Editing a nanobody against a STAS domain protein

The target is a STAS domain-containing protein from Alphaproteobacteria: MTVRLVDGVTIVLEGQCEIDDADPLLRHLLAAPHATVDWRLCQGAHTAIIQILLASKAVVHGLPDSIFLQRNVAPLVKKAQD

The starting binder is a 121-residue nanobody: QVQLVESGGGLVQAGGSLRLSCAASGYTIDDNIMGWFRQAPGKEREGVAAMVSRIGLTLYADSVKGRFTISRDKGKNTVYLQMDSLKPEDTATYYCAALVYYSGGRRYAHWGQGTQVTVSS

Predicted complex (target, then binder):
Amino acid sequence: MTVRLVDGVTIVLEGQCEIDDADPLLRHLLAAPHATVDWRLCQGAHTAIIQILLASKAVVHGLPDSIFLQRNVAPLVKKAQD
Amino acid sequence: QVQLVESGGGLVQAGGSLRLSCAASGYTIDDNIMGWFRQAPGKEREGVAAMVSRIGLTLYADSVKGRFTISRDKGKNTVYLQMDSLKPEDTATYYCAALVYYSGGRRYAHWGQGTQVTVSS
């Protein structure tokens, strides 16, 4: 699975997160609102995934496995959580 | 504090329509994520539709795509679920939920009490 809730405390993003992953991501954030998002294995993310992370002010762990996400998305996600 | 009040549920024949409403207080719907979930007896709660109101992003479960529409009225601070072409398998208690951000990095999910939708054959 590309989006998983682990132990009720961590949402793991792995591989290519596509539009169909947006629903499970939202569902996990609502079920575990204190969870951090571990995206160290995330190689790509549809715009919907990025917008959910920004809108939820998600607290992310690590850097994604994608230069594009590291350079263009991670700074925005970290700023939004403030 | 944050309160979500659902309405609009009821009994309807297959093929019919219902419109659910979720009025929010203590929370501005443009600030965060809202969604509709449902739970049928003996089943796990499942996501139906969600909206990131600030940017107008909407998402739907595959089982309801093309039949259900989530929308909002900013002036009434209310989120809607228009349910068309209803099927008996849509029978469930429907819940409105909001993911609310509080200072100090804390996020909380607030849930309404639910409204029953029953679709008869």
């Amino acid at each position: 699975m590309t989006v998983r809730l682990v132990d009720g405390v961590t949402i793991v993003l792995e591989g290519q997160c596509e539009i169909d992953d947006a629903d499970p991501l939202l569902r996990h954030l609502l079920a575990a609102p204190h969870a951090t998002v571990d995206w160290r294995l995330c190689q790509g993310a549809h715009t919907a995934i990025i917008q959910i992370l920004l809108a939820s002010k998600a607290v992310v762990h690590g850097l994604p496995d994608s230069i594009f996400l590291q350079r263009n998305v991670a700074p925005l996600v970290k700023k939004a959580q403030d | 504090q944050v309160q979500l009040v659902e309405s609009g549920g009821g009994l309807v024949q297959a093929g019919g329509s219902l419109r659910l409403s979720c009025a929010a207080s203590g929370y501005t719907i443009d600030d965060n994520i809202m969604g509709w979930f449902r739970q049928a007896p003996g089943k796990e709660r499942e996501g139906v539709a969600a909206m990131v109101s600030r940017i107008g992003l909407t998402l739907y479960a595959d089982s309801v795509k093309g039949r259900f529409t989530i929308s909002r009225d900013k002036g009434k601070n209310t989120v809607y679920l228009q349910m068309d072409s209803l099927k008996p398998e849509d029978t469930a208690t429907y819940y409105c939920a909001a993911l609310v951000y509080y200072s100090g990095g804390r996020r909380y999910a607030h849930w309404g009490q639910g409204t029953q939708v029953t679709v008869s054959s």

The site is mostly helical. It combines the target's nonpolar Ala22, Leu26, Leu30, Ala48, Ile52 and Ala55 with polar Gln51 and Ser56, beside loop residues Pro33, His34 and Lys57. Numbering runs sequentially along each chain, with no antibody scheme. The structures and binding effects here are a model's educated guesses, and none has been measured.

Each design is compared with the baseline, the best one so far. Edits are always in the nanobody, and the residues they touch are the target's.

The first design combines I33S and V52Y. Ile33 in CDR1 rests on Leu26, Ala55 and Ser56, while Val52 in CDR2 grazes the target's Ile52 and Ala55. The pair is predicted to weaken the interaction, and the baseline stays. No reliable pose emerges. Serine may give up useful nonpolar surface, or tyrosine may be too bulky.

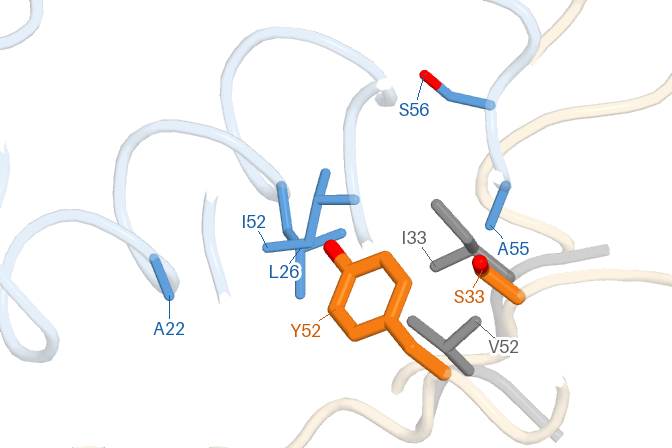
I33S and V52Y near the target's Leu26, Ile52 and Ala55, with old side chains gray, new ones orange and target residues blue. The close-ups each come from a single predicted structure, whose polar contacts are dashed; the text follows the consensus of the predictions, so the two can differ.

Next come L59F and Y101V. Leu59 in CDR2 touches Ala22 and Leu26, and Tyr101 in CDR3 lies against Lys57. Predicted affinity is higher, so both edits enter the baseline. Phe59 reaches Ala22, Ala48 and the target's Ile52, while Val101 meets Ser56 as well as Lys57. The ring plausibly bridges the helices better, though either edit could be responsible.

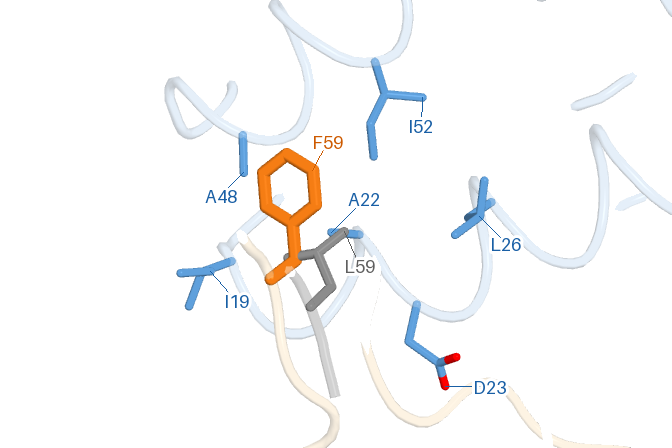
L59F among the target's Ala22, Leu26, Ala48 and Ile52.

M34I alters a CDR1 residue with no steady target contact, and V101F replaces the valine on Ser56 and Lys57. The modelled complex is about as stable as before, and neither edit is kept. Ile34 stays off the target and Phe101 has the same partners as valine, so the extra bulk seems to add little.

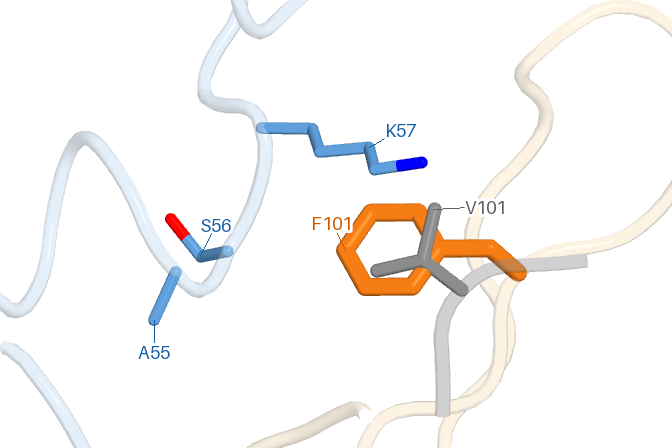
V101F beside the target's Ala55, Ser56 and Lys57.

In CDR2, A50W and I55L replace an alanine on Leu26 and an isoleucine on Gln51. This variant is expected to bind about as well, leaving the baseline unchanged. Trp50 adds the target's Ile52, and Leu55 still meets Gln51. There appears to be room for tryptophan, but no clear reward.

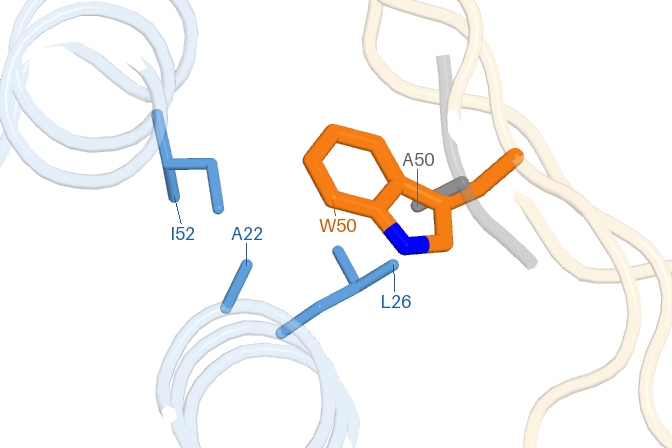
A50W near the target's Ala22, Leu26 and Ile52.

I55L is then paired with R107Y. Ile55 sits on Gln51, while Arg107 in CDR3 hydrogen bonds to the backbones of Pro33 and Lys57 and leans on Pro33 and Ser56. The computed interaction is far weaker, with no dependable pose, and the pair is dropped. Since Leu55 was just tolerated, suspicion falls on tyrosine, whose rigid ring may be unable to reproduce arginine's hydrogen bonds.

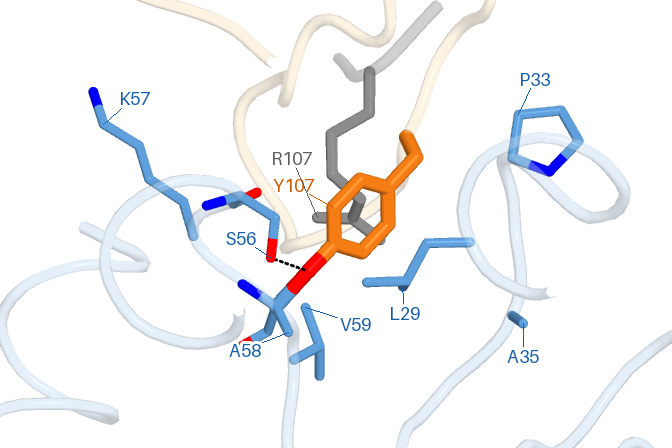
R107Y between the target's Pro33, Ser56 and Lys57.

R107N replaces the same arginine, together with V52I at a valine now touching Gln51. Affinity is predicted to rise, and this becomes the baseline. Asn107 lies on Pro33 and hydrogen bonds to the Ser56 backbone, and the nanobody's Gly104 gains a backbone hydrogen bond with Gln81. The new isoleucine covers the target's Gln51, Ile52 and Ala55. Both fuller packing and a compact hydrogen bond donor could help.

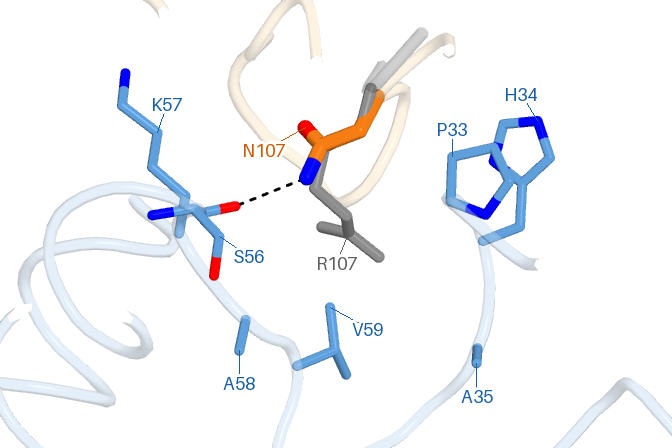
R107N near the target's Pro33, His34 and Ser56.

F59L removes the ring from Ala22, Leu26, Ala48 and the target's Ile52, while L99M changes a CDR3 leucine on Leu29 and Pro33. The pair destabilizes the modelled complex and is set aside. Met99 keeps its partners and adds Ser56, but Leu59 holds only Ala22, suggesting that leucine is too small to span this patch.

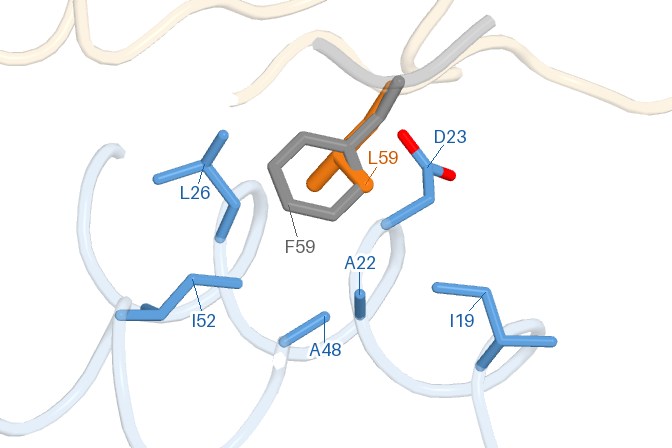
F59L among the target's Ala22, Leu26, Ala48 and Ile52.

N107D and Y108N change the asparagine bonded to Ser56 and a tyrosine that only brushes Pro33. The variant is expected to be much less able to bind, and the baseline stands. Its pose is uncertain. Aspartate cannot donate a side-chain hydrogen bond to a backbone carbonyl, which is one possible cause, though Asn108 may contribute.

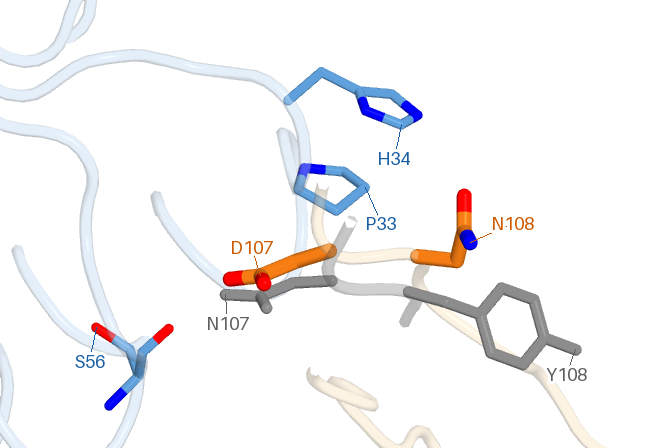
N107D and Y108N beside the target's Pro33, His34 and Ser56.

Also in CDR3, G105V and Y108F replace a glycine skimming His34 and Val59 and the tyrosine near Pro33. The predicted interaction is weaker, so neither stays. Val105 meets His34 and Phe108 reaches Leu30, but the bond from Gly104 to Gln81 disappears. The loop may need glycine's flexibility to make it.

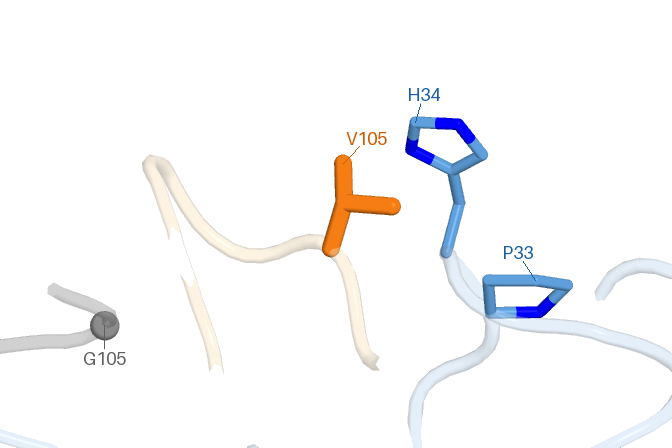
G105V next to the target's Pro33 and His34.

L57F enlarges a CDR2 leucine on Gln51, and F59V shrinks the ring between Ala22 and Ala48. Computed affinity is far lower, and the design is discarded. With no trustworthy pose, the cause is unclear, but valine probably leaves even more of the patch bare than leucine did.

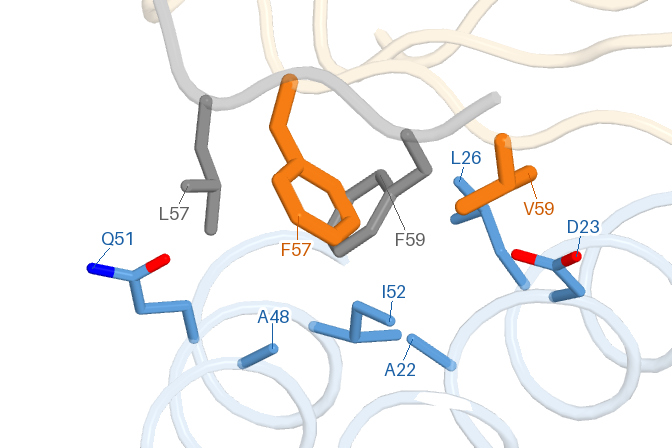
F59V and L57F near the target's Ala22, Ala48, Gln51 and Ile52.

I55H and L57H replace two aliphatic residues that both rest on Gln51. They are predicted to destabilize the complex greatly and are not kept. The model finds no convincing pose. Two polar rings may cover the glutamine's carbon chain poorly.

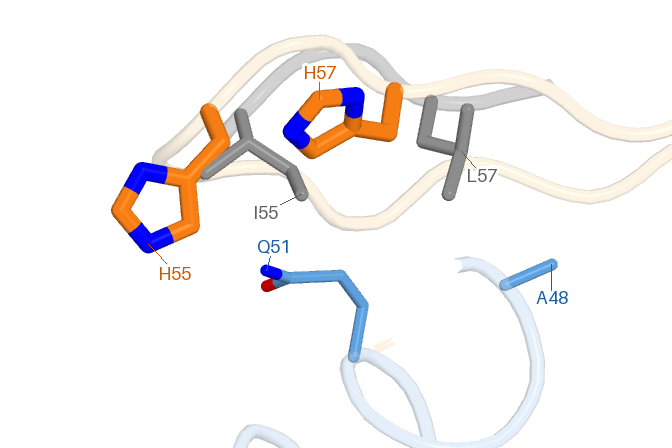
I55H and L57H by the target's Ala48 and Gln51.

N107H and Y108F revisit the asparagine on Pro33 and Ser56 and its loosely engaged neighbor. Expected binding is much poorer, the pose is unresolved, and the baseline holds. Phe108 allowed a pose earlier, so histidine is the likelier problem, perhaps because its ring misplaces the hydrogen bond donor.

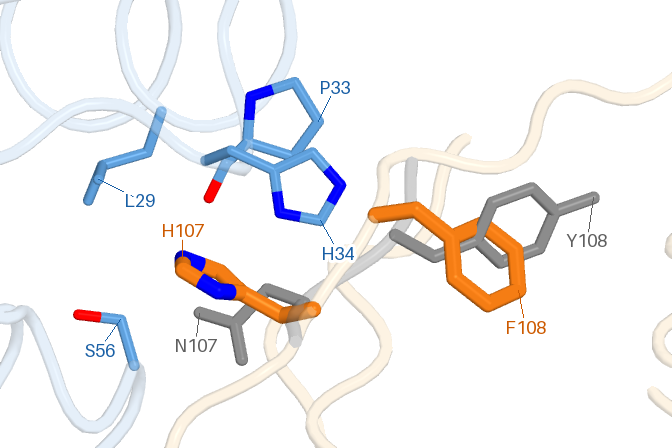
N107H and Y108F near the target's Pro33, His34 and Ser56.

I52M changes the isoleucine on the target's Gln51, Ile52 and Ala55. With it comes S103G, at a CDR3 serine that hydrogen bonds to Lys57 and touches Asp82. The modelled interaction is stronger, and both are adopted. Here Met52 retains only the target's Ile52, and Gly103 hardly reaches Lys57 or Gln81. These contacts do not explain the gain, although glycine might ease the loop's turn.

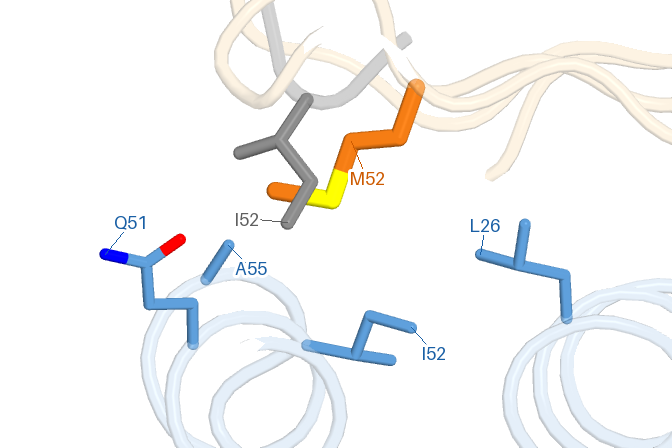
I52M beside the target's Gln51, Ile52 and Ala55.

I55V trims the isoleucine on Gln51, and Y108E puts a charge where tyrosine grazes Pro33. Predicted affinity is higher, giving a new baseline. Both new residues make only glancing contact, but the nanobody's Leu57 regains Gln51, its Phe37 regains Arg27, and its Phe59 regains Ala48. Other contacts are lost, so a better overall seating is only a tentative explanation.

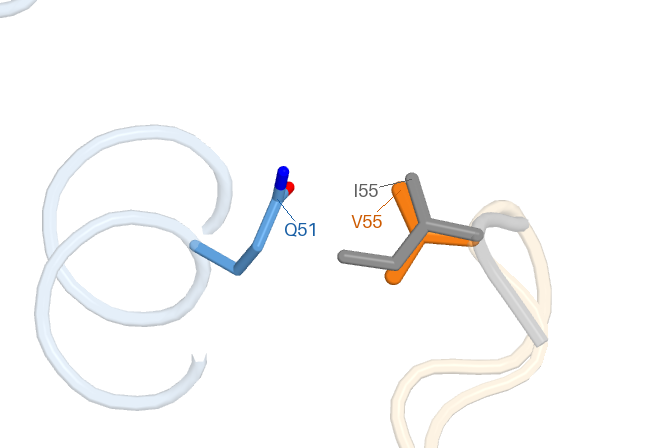
I55V next to the target's Gln51.

G104D replaces the glycine bonded to Gln81, while R106H changes an arginine that just reaches His34. The computed complex is far less stable, and both are dropped. His106 remains marginal, and Asp104 has no steady contact. Adding a side chain at 104 may disfavor the backbone shape needed to meet Gln81.

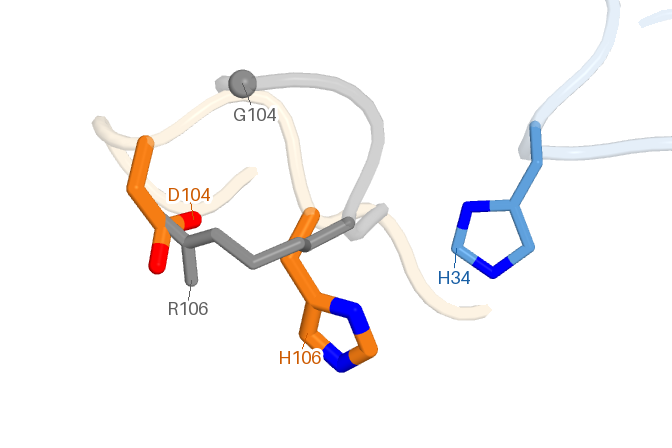
G104D and R106H with the target's His34.

V100L alters a CDR3 valine with no lasting target contact, and V101F again replaces the one on Ser56 and Lys57. The variant is expected to bind much less well and is not carried forward. Leu100 stays off the target, Phe101 shifts to Ala55 and Ser56, and hydrogen bonds rearrange around His34. Phe101 was tolerated before, so Leu100 or the since-edited loop may be behind the loss.

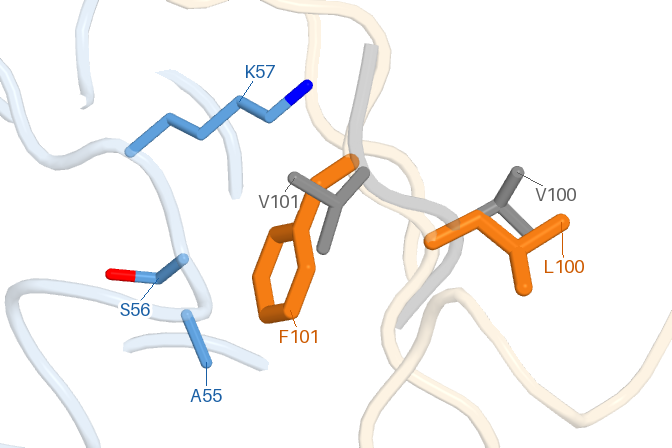
V101F and V100L near the target's Ala55, Ser56 and Lys57.

M34E changes a methionine that has no steady contact, and M52I replaces one now modelled against the target's Gln51, Ile52 and Ala55. The predicted interaction strengthens, and both join the baseline. The restored isoleucine touches the target's Ile52 and Ala55, and the nanobody's Ile33 recovers Ala55. Glu34 stays off the target. Isoleucine may fit more snugly, which would point to S103G for the earlier gain, but no design separates these effects.

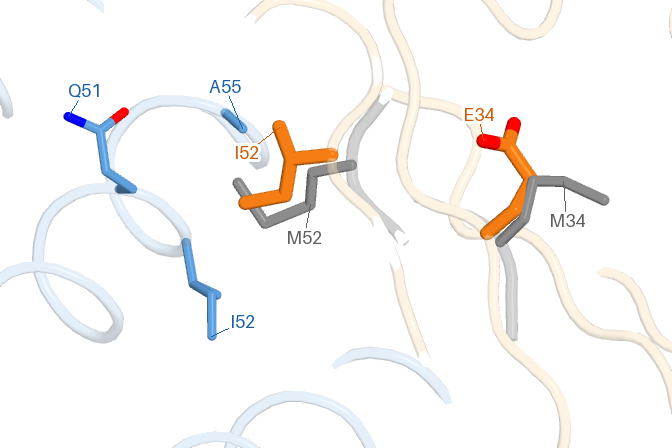
M52I and M34E near the target's Gln51, Ile52 and Ala55.

F59N replaces the ring on the target's Ile19, Ala22, Ala48 and Ile52. N107Q lengthens the asparagine that lies on Pro33 and hydrogen bonds with His34 and Ser56. Predicted affinity falls sharply, no firm pose is found, and the baseline remains. A small amide probably suits the nonpolar patch poorly, and glutamine may misalign the hydrogen bond.

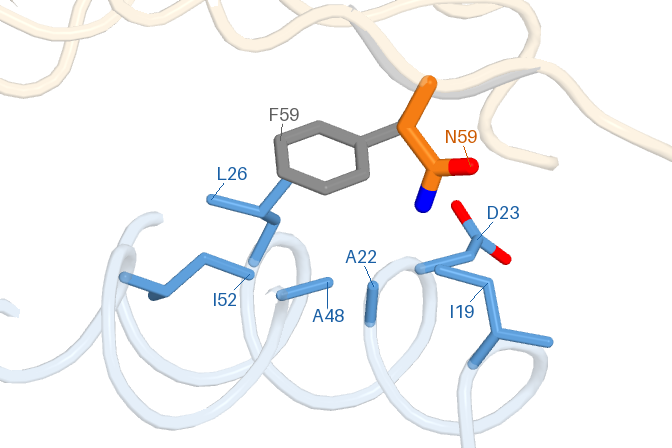
F59N among the target's Ile19, Ala22, Ala48 and Ile52.

The best design carries M34E, V52I, I55V, L59F, Y101V, S103G, R107N and Y108E. It has a confidently modelled interface and is predicted to bind far better than the start: QVQLVESGGGLVQAGGSLRLSCAASGYTIDDNIEGWFRQAPGKEREGVAAMISRVGLTFYADSVKGRFTISRDKGKNTVYLQMDSLKPEDTATYYCAALVVYGGGRNEAHWGQGTQVTVSS

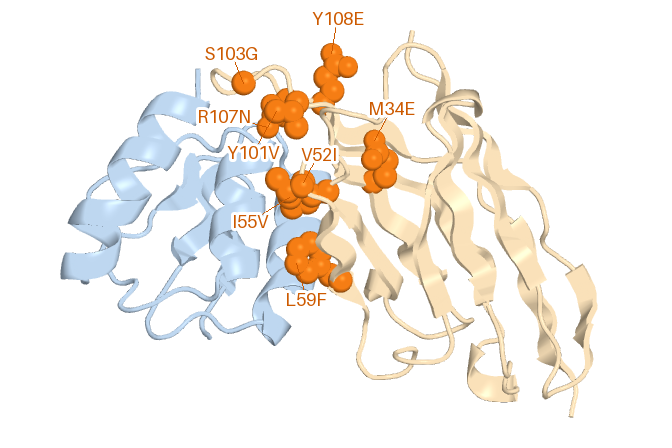
The final complex, with the target pale blue, the nanobody pale orange and side chains that differ from the start as orange spheres.

Against this target, the predictions favor nonpolar coverage of the helices. That means phenylalanine at nanobody position 59, isoleucines at 33 and 52 around the target's Ala55, and leucine at 57 on Gln51. The nanobody's Phe37, Ala97, Ala109 and Trp111 surround the target's Leu30, with Leu99 on Leu29 and Pro33. In CDR3, the predictions favor valine at 101, glycines from 103 to 105, and asparagine at 107 to hydrogen bond with the target's backbone.

They disfavor smaller or polar residues at 59, rings, aspartate or glutamine at 107, paired histidines at 55 and 57, and side chains at 104 or 105. Because every design changes two residues, these preferences are inferences, best supported at 59 and 107.